# A Nanobody Against a DUF1795 Protein

A phenylalanine, the lone aromatic side chain at the heart of the site, marks the surface considered here on a DUF1795 domain-containing protein from Thermaceae. It lies on a strand near a short helix, with a largely polar stretch of sheet beyond.

Target sequence: MNKALMTLSVAVLCGALSLAQTQTAPEPRSVGDIPDSQAFVRYTNAEGGYSLEVPEGWARTVQGSSSEFAAKFNRLSLSLQKVTAMPTMQSVKTAELKILQKDRSVQVKSVKAVSLPSGSAVLIQFESQSQPNAVTGQRVALENDLYLLYKGGREIMLTLSAPKGADNVDAWKRMAHSFTWR

Starting nanobody (VHH): QVQLQESGGGLEQAGDSLRLSCAASGLISVFSAIGWFRQAPGKEREFVAYIRILGGSTYYTNSVKGRFTISRDNAKNTVYLQMNSLKPEDTAVYYCARRDEWSLKPFDDDNVYWGQGTQVTVSS

Computed backbone of the complex, before any changes:
């Protein structure tokens, strides 16, 4: 009698654990999801000497060789600097990663060398938090792709940012792979 | 609390050089930018230069391009404005400013932290 109850209790306990695990509803789709129907247009920054496809209709801010595109919590940012050496997996550990880790909200997820149509690059993937909303004080958890693109003493930092859990893999890949030096 | 401390202001002759420093305290956002504004007597505060903490990209107003250089020392959490070939029209109170949000927009919204200012005077 107690052995049958123990077997039933184990099944009920497994059900209770599953209920506790399943009571956390899947997070709803993020407001940062780029829809499959999103149109893209080619953008050129002549001063910066680069071009890429960007989402049509996103708000644009351009200052010299720097460009920013935004829709709600989605960000695409490009900035140019002159550098003395090509970024590598090793060099970013003593440079960009040190800077990122001064932000205590940052969690670096990966650092990898990647091949793009425009050439070799370093990709740093990390999570962070937004600044608090001025009204509510709430922060948004973010996921970020940071590409370091190099050609002839010029470095472009291409940053893609969205709320954590957004499904933007294809759209982000499209933007990064469309990058060309001009 | 975010605090910005400017230093290095003073009286200079036209054609001379001066370096301003801005020491930043508090938490650093990965998206922070630190910059300089100036306000001459009777004029509105105007943008001079900024530097992004991540990546180090810089932007300058046209009247200072080629003369001023903004730079940073991440170990000291300090931003510098090197001002060469000073002109009398560079006379102003120089304010350090910090924004901890991802934006190329001018530093003129509520999310900007300001220093107390340092006087720069350039005589003829």
């Amino acid at each position: 009698m107690n052995k049958a109850l123990m077997t039933l209790s184990v099944a009920v306990l497994c059900g209770a654990l599953s209920l506790a695990q399943t009571q956390t509803a899947p997070e709803p789709r993020s407001v940062g999801d780029i829809p499959d129907s999103q149109a893209f247009v080619r953008y050129t920054n002549a001063e910066g000497g680069y071009s890429l496809e960007v989402p049509e209709g996103w708000a644009r801010t351009v200052q010299g060789s720097s460009s920013e595109f935004a829709a709600k919590f989605n960000r695409l940012s490009l900035s140019l600097q002159k550098v003395t050496a090509m970024p590598t997996m090793q060099s970013v550990k003593t440079a960009e990663l040190k800077i990122l880790q001064k932000d205590r909200s940052v969690q670096v997820k990966s650092v990898k060398a990647v091949s793009l149509p425009s050439g070799s690059a370093v990709l740093i993937q990390f999570e962070s938090q937004s600044q608090p909303n001025a009204v509510t004080g709430q922060r948004v958890a973010l996921e970020n792709d940071l590409y370091l693109l190099y050609k002839g003493g010029r470095e472009i930092m291409l940053t893609l940012s969205a709320p954590k859990g957004a499904d933007n893999v294809d759209a982000w890949k499209r933007m990064a792979h469309s990058f060309t030096w001009r | 609390q975010v605090q910005l401390q400017e230093s290095g202001g003073g009286l200079e002759q036209a054609g001379d050089s001066l370096r301003l420093s801005c020491a930043a305290s508090g938490l650093i956002s990965v998206f922070s930018a630190i910059g300089w504004f100036r306000q001459a007597p009777g004029k509105e505060r105007e943008f001079v230069a900024y530097i992004r903490i991540l990546g180090g990209s810089t932007y300058y107003t046209n009247s200072v391009k080629g003369r001023f250089t903004i730079s940073r020392d991440n170990a000291k959490n300090t931003v510098y404005l090197q001002m060469n070939s000073l002109k009398p029209e560079d006379t102003a109170v120089y304010y350090c400013a910090r924004r901890d949000e991802w934006s190329l927009k001018p530093f003129d919204d509520d999310n900007v932290y300001w220093g107390q200012g340092t006087q720069v005077t350039v005589s003829s």

Structures and outcomes alike are computed rather than measured, each effect resting on how a structure prediction model rates the interface. Numbering is sequential along each chain and follows no antibody scheme.

At the start, the binder's CDR1 lies against target Leu100, Asp103 and Phe126, CDR2 reaches Ile99, Met157 and Gln63, and CDR3 covers the sheet around Glu68, Arg75 and Ser77. Below, mutated residues always belong to the binder, and the partners they touch belong to the target.

## V30Y and L54I

Val30 in CDR1 rests on Leu100, Asp103 and Phe126, and Leu54 in CDR2 on Ile99, Leu100 and Met157. With both replaced, predicted binding is much weaker. The model cannot place the mutant reliably, so contacts do not reveal which mutation is responsible.

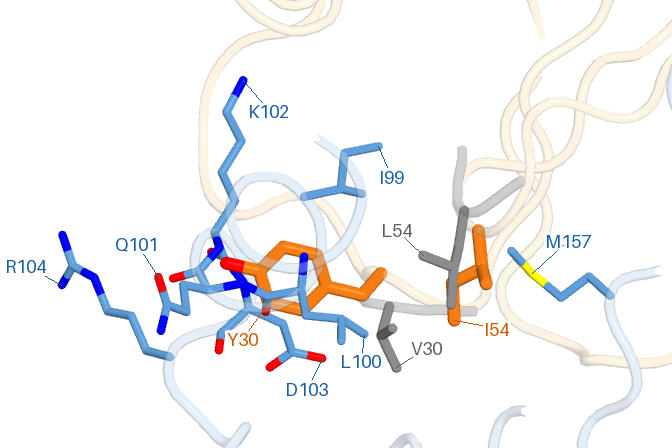
V30Y and L54I laid onto the earlier pose near target Ile99, Leu100 and Asp103, with old side chains gray, new ones orange and target residues blue. Throughout, dashed lines are the polar contacts of just the one model drawn; the text goes by what most predictions agree on, which may be fewer bonds.

## I28T, A33I, S57G and W102Y

Trp102 in CDR3 covers Arg75 to Ser77 and Thr159, hydrogen bonding to Ser77. Ile28 grazes Lys102 and Asp103, Ser57 grazes Ser79 to Gln81, and Ala33 has no steady partner. Predicted affinity is higher, and this mutant becomes the running best.

The new side chains make only light contact, but binder Phe31 now meets target Phe126, and binder Tyr59 reaches Gly64. The benefit may therefore be indirect.

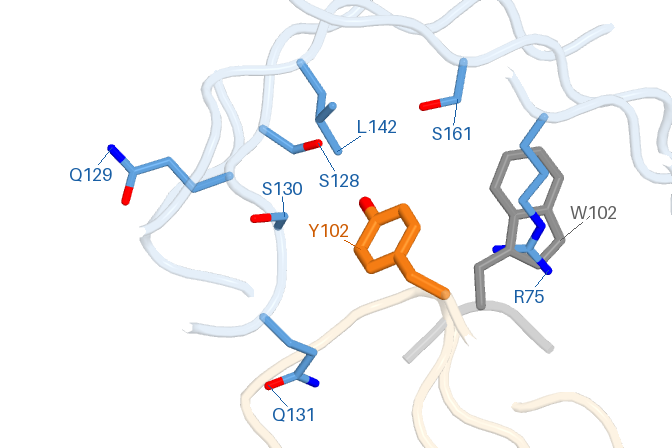
W102Y beside target Arg75, Gln131 and Ser161.

## S29T, Y59F and Y102A

Tyr59 in CDR2 lies on Gln63 and Gly64, while Ser29 brushes Asp103 and Gln131, and Tyr102 brushes Arg75 and Ser161. Predicted binding is essentially unchanged, and the mutations are not kept.

Phe59 retains both partners, suggesting that the ring matters more than its hydroxyl. Ala102 settles against Arg75, while binder Phe31 leaves Phe126.

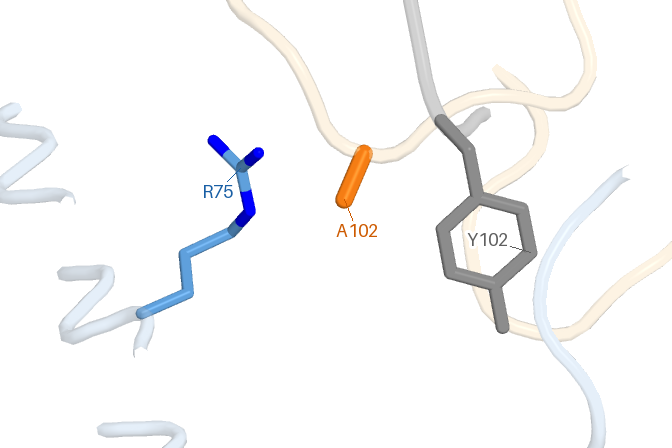
Y102A beside target Arg75, with the old binder laid onto the new pose.

## L54F, E101G and Y102W

Leu54 sits against Ile99 and Met157, while Glu101 and Tyr102 both skim Arg75. By the model, this mutant is far less likely to bind, and it has no dependable pose. A ring may fit poorly in the leucine's place, or glycine may loosen CDR3.

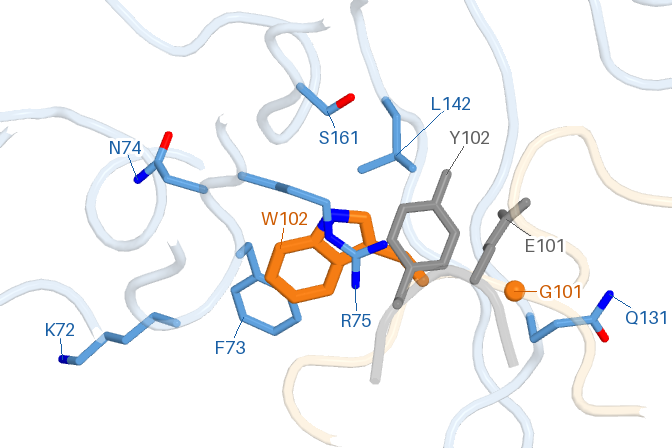
Y102W and E101G near target Arg75, Gln131 and Ser161.

## G55Y, E101K and Y102P

Gly55 in CDR2 lies just within reach of Gln81 and Met157, and the two CDR3 residues lightly touch Arg75. The mutations are predicted to weaken binding greatly, and no clear pose emerges. Added bulk at 55, a positive charge near target Arg75 and proline's restricted backbone are all plausible causes.

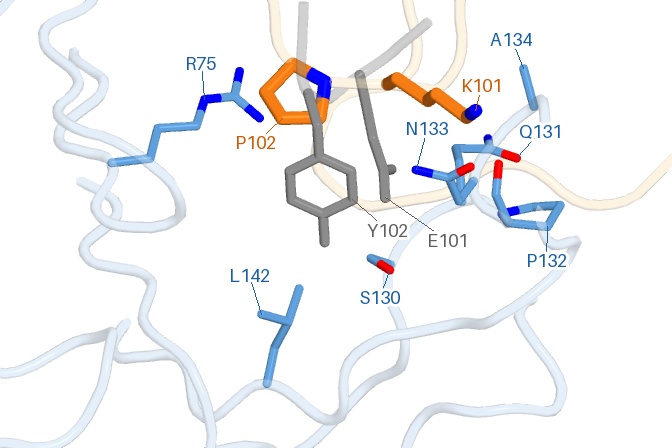
Y102P and E101K laid onto the earlier pose near target Arg75 and Gln131.

## D100T and P106Y

In CDR3, Asp100 leans on Gln131, and Pro106 has no lasting contact. Predicted affinity is lower, so the running best stands.

Thr100 still meets Gln131, Tyr106 grazes Gln63, and binder Leu54 regains Leu100. These contacts do not explain the decline, though losing proline may make the loop more flexible.

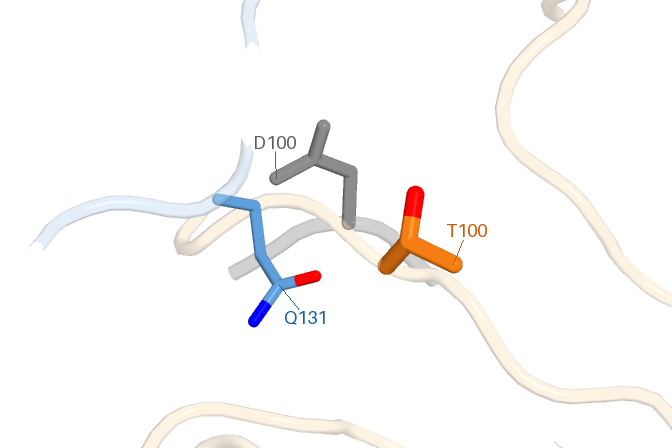
D100T beside target Gln131.

## S29I, V30M, R52Q and E101D

Arg52 in CDR2 forms a salt bridge with Glu68 and rests on Ser79. Val30 touches Leu100 and hydrogen bonds through its backbone to Asp103, while Ser29 and Glu101 skim Gln131. The modelled interface deteriorates sharply.

In a shifted pose, Met30 lies on Ile99 and Leu100 without the backbone bond, Ile29 has no steady partner, and Gln52 only brushes Glu68 and Ser77. Asp101 gains hydrogen bonds to Arg75 and Gln131, but these apparently cannot offset losses that include the salt bridge.

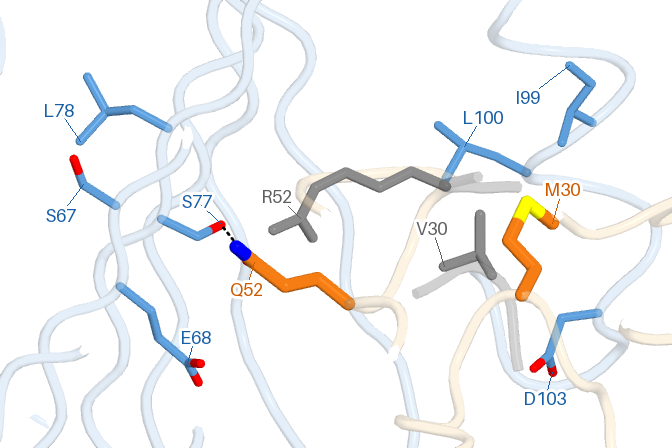
V30M and R52Q with target Glu68, Ser77, Ile99 and Leu100.

## L54N, G57R, E101D and Y102W

Leu54 contacts Ile99 and Met157, Gly57 grazes Leu80 and Gln81, and Glu101 and Tyr102 sit at the edge of Arg75. Predicted binding is far weaker, with no trustworthy pose. Placing polar asparagine against hydrophobic partners is one likely cost.

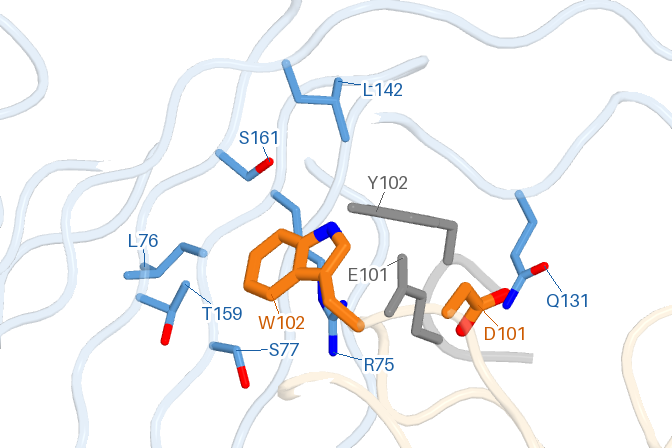
Y102W and E101D laid onto the earlier pose near target Arg75, Ser77 and Gln131.

## S29A, Y50S, I53W and G55L

Tyr50 in CDR2 lies against Gln63 and hydrogen bonds to it. The others touch lightly: Ser29 at Asp103 and Gln131, Ile53 at Ile99, and Gly55 at Gln81 and Met157. The result is a much lower predicted affinity.

The binder shifts. Ala29 meets Gln131, but Ser50 and Leu55 make only glancing contacts and Trp53 has no steady one. Binder Leu54 also loses Met157. Serine is probably too short to replace tyrosine, and the added bulk may displace CDR2.

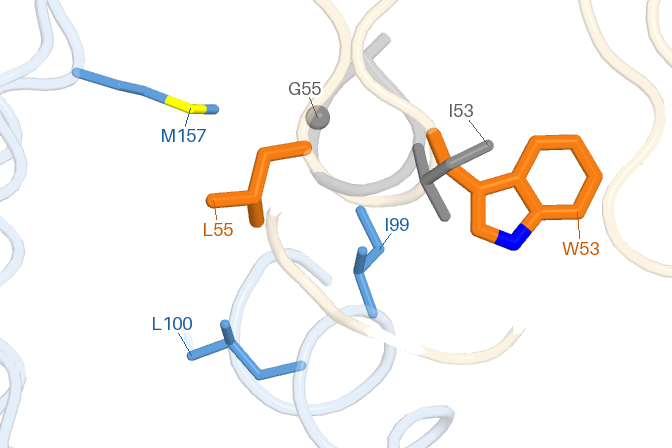
G55L and I53W near target Ile99, Leu100 and Met157, with the old binder laid onto the new pose.

## Y50G, L54N and Y102F

Tyr50 holds Gln63, Leu54 meets Ile99 and Met157, and Tyr102 brushes Arg75 and Ser161. The model finds this mutant much less likely to bind and gives it no settled position. Removing a hydrogen bond and a hydrophobic contact from CDR2 together is the probable reason.

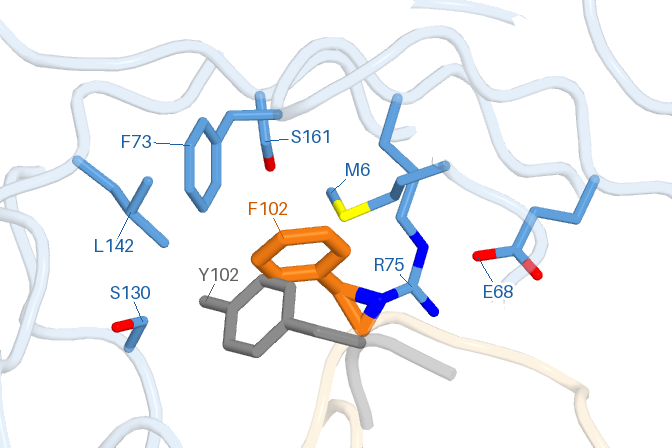
Y102F near target Glu68, Arg75 and Ser161.

## V30Y, R52L, Y102W and L104N

Val30 rests on Leu100 and Asp103, and Arg52 pairs with Glu68. In CDR3, Tyr102 skims Arg75 and Ser161, and Leu104 skims Thr61 and Glu68. Predicted affinity is far lower, and the pose is uncertain. Leucine cannot form the salt bridge, which may account for part of the loss.

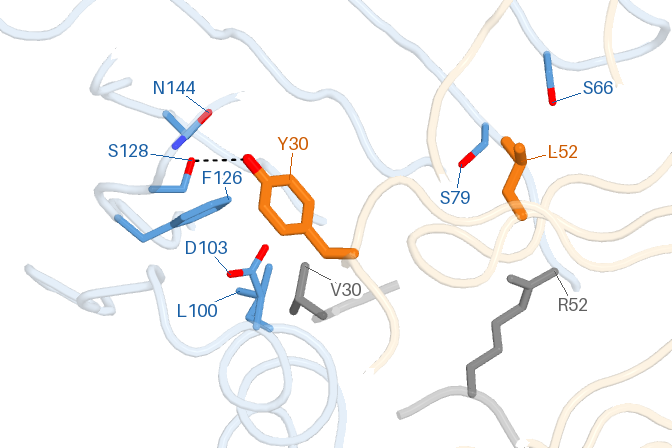
V30Y and R52L with target Ser79, Leu100, Asp103 and Phe126.

## V30Y and S103T

Val30 touches Leu100 and Asp103, with a backbone hydrogen bond to the latter, and Ser103 in CDR3 grazes Glu68. The modelled interface improves, and both mutations enter the running best.

As the pose shifts, Tyr30 keeps valine's contacts, extends to Val106 and Phe126, and hydrogen bonds to Ser128. Binder Thr28 gains a backbone bond with target Asp103, while Thr103 touches the target only lightly. Tyrosine seems to suit a hydrophobic patch with a polar rim, although its effect is not isolated. Its earlier failures probably reflect the accompanying mutations or a different background.

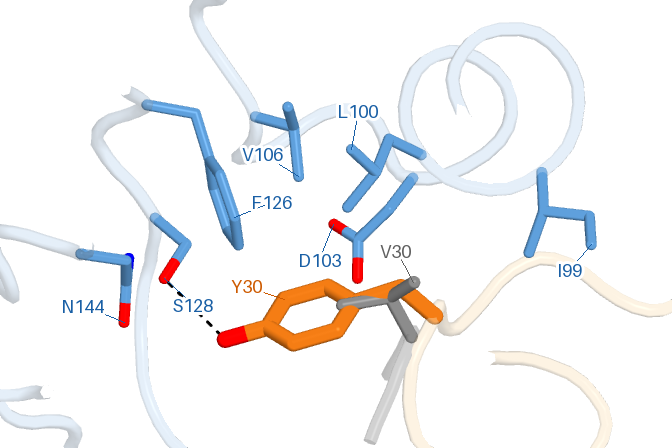
V30Y among target Leu100, Asp103, Val106, Phe126 and Ser128.

## S29A, F31R and Y102W

In the new running best, Ser29 brushes Asp103, and Phe31 in CDR1 lies on Ser130 and Gln131. Tyr102 now contacts Arg75, Gln131 and Leu142 and hydrogen bonds to Ser161. The mutations are predicted to strengthen binding, and all three are carried forward.

Arg31 forms a salt bridge with Glu68, despite the nearby positive charge of target Arg75. Binder Arg52 regains its own bridge to Glu68 and bonds to Ser77, while Trp102 lies on Ser77 and Thr159. Charge pairing plausibly contributes. Since improved mutants have exchanged tryptophan and tyrosine in both directions, the preference at 102 appears to depend on context.

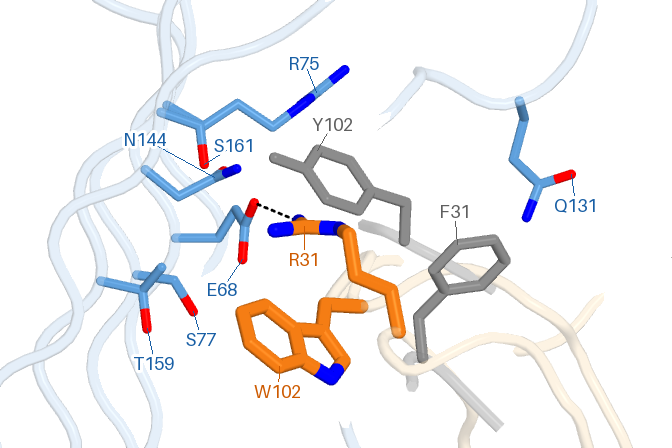
Y102W and F31R with target Glu68, Arg75, Ser77 and Thr159.

## Y30R, G55L, Y59T and P106T

Tyr30 fills the patch around Phe126, Gly55 skims Ser79 to Gln81 and Met157, Tyr59 covers Gln63 and Gly64, and Pro106 has no steady partner. Predicted binding becomes much weaker, and the model settles on no pose. The loss of both aromatic rings, or crowding at 55, could be responsible.

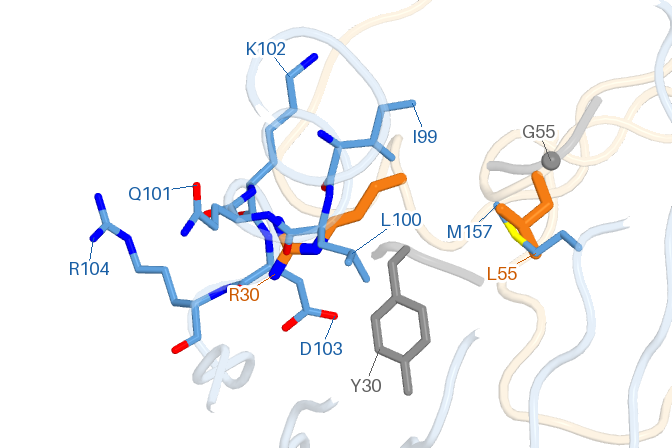
Y30R and G55L laid onto the earlier pose near target Leu100, Asp103 and Met157.

## R31I, Y50V, I53T and L54I

Arg31 pairs with Glu68, Tyr50 bonds to Gln63, Ile53 grazes Ile99, and Leu54 nestles among Glu96, Ile99, Leu100 and Met157. This combination is far less likely to bind, by the model, and cannot be placed reliably. Nonpolar side chains at 31 and 50 cannot supply the polar bonds, and isoleucine's branching may fit poorly at 54.

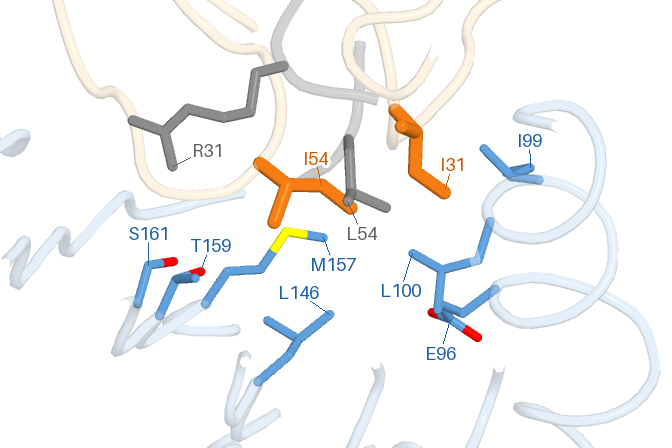
L54I and R31I with target Glu96, Ile99, Leu100 and Met157.

## Y30V, Y50N and Y59M

Tyr30 spans the patch from Leu100 to Phe126 and Ser128, while Tyr50 and Tyr59 both engage Gln63. With all three replaced, the modelled interface deteriorates greatly.

The pose shifts, leaving Val30 with only Leu100 and Asp103. Asn50 scarcely reaches Gln63, Met59 keeps Gln63 but loses Gly64, and the binder's framework Lys65 loses its salt bridge to Glu47. The replacements appear to lack the reach and flat surface of tyrosine.

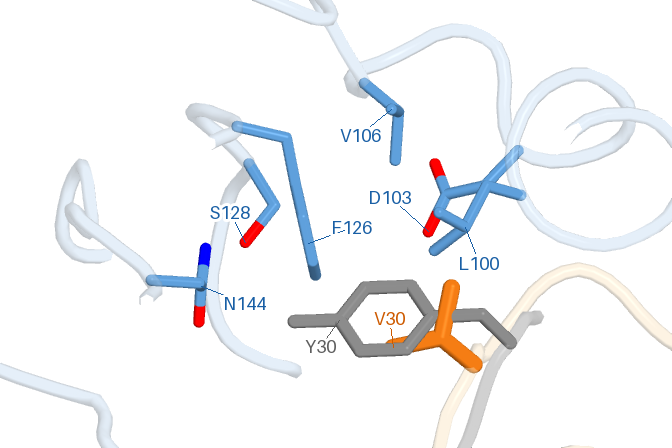
Y30V among target Leu100, Asp103, Val106, Phe126 and Ser128.

## The resulting design and what the target favors

The overall best is the mutant made by S29A, F31R and Y102W. It differs from the start by I28T, S29A, V30Y, F31R, A33I, S57G and S103T, with position 102 back at tryptophan. Its predicted binding is far stronger than that of the starting design, and its interface is modelled with confidence.

Final sequence: QVQLQESGGGLEQAGDSLRLSCAASGLTAYRSIIGWFRQAPGKEREFVAYIRILGGGTYYTNSVKGRFTISRDNAKNTVYLQMNSLKPEDTAVYYCARRDEWTLKPFDDDNVYWGQGTQVTVSS

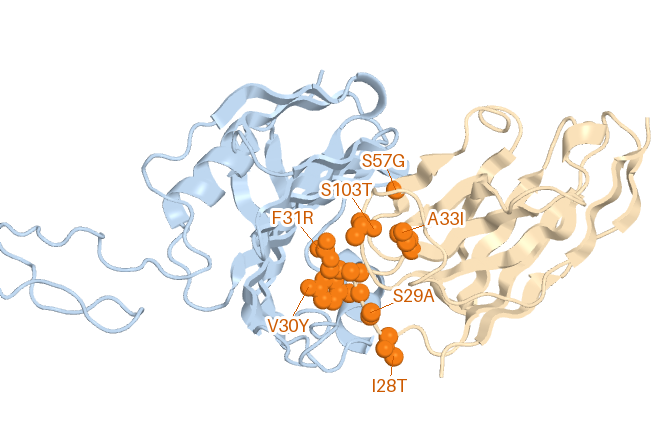
The final complex, with the target pale blue, the binder pale orange and side chains that differ from the start as orange spheres.

The predictions favor tyrosine at binder position 30, with its ring against target Leu100, Val106 and Phe126 and a hydrogen bond to Ser128, and leucine at 54 against Ile99, Leu100 and Met157. On the polar sheet, they favor arginines at 31 and 52 around target Glu68, a hydrogen-bonding tyrosine at 50 for Gln63, and an aromatic ring at 59. Position 102 is more permissive, accepting tryptophan, tyrosine or alanine in suitable company.

The predictions disfavor replacing binder Tyr50, Arg52, Leu54 or Glu101, or putting a large side chain in place of Gly55. Every mutant that does so has much weaker predicted binding, although each carries other mutations that may share the blame.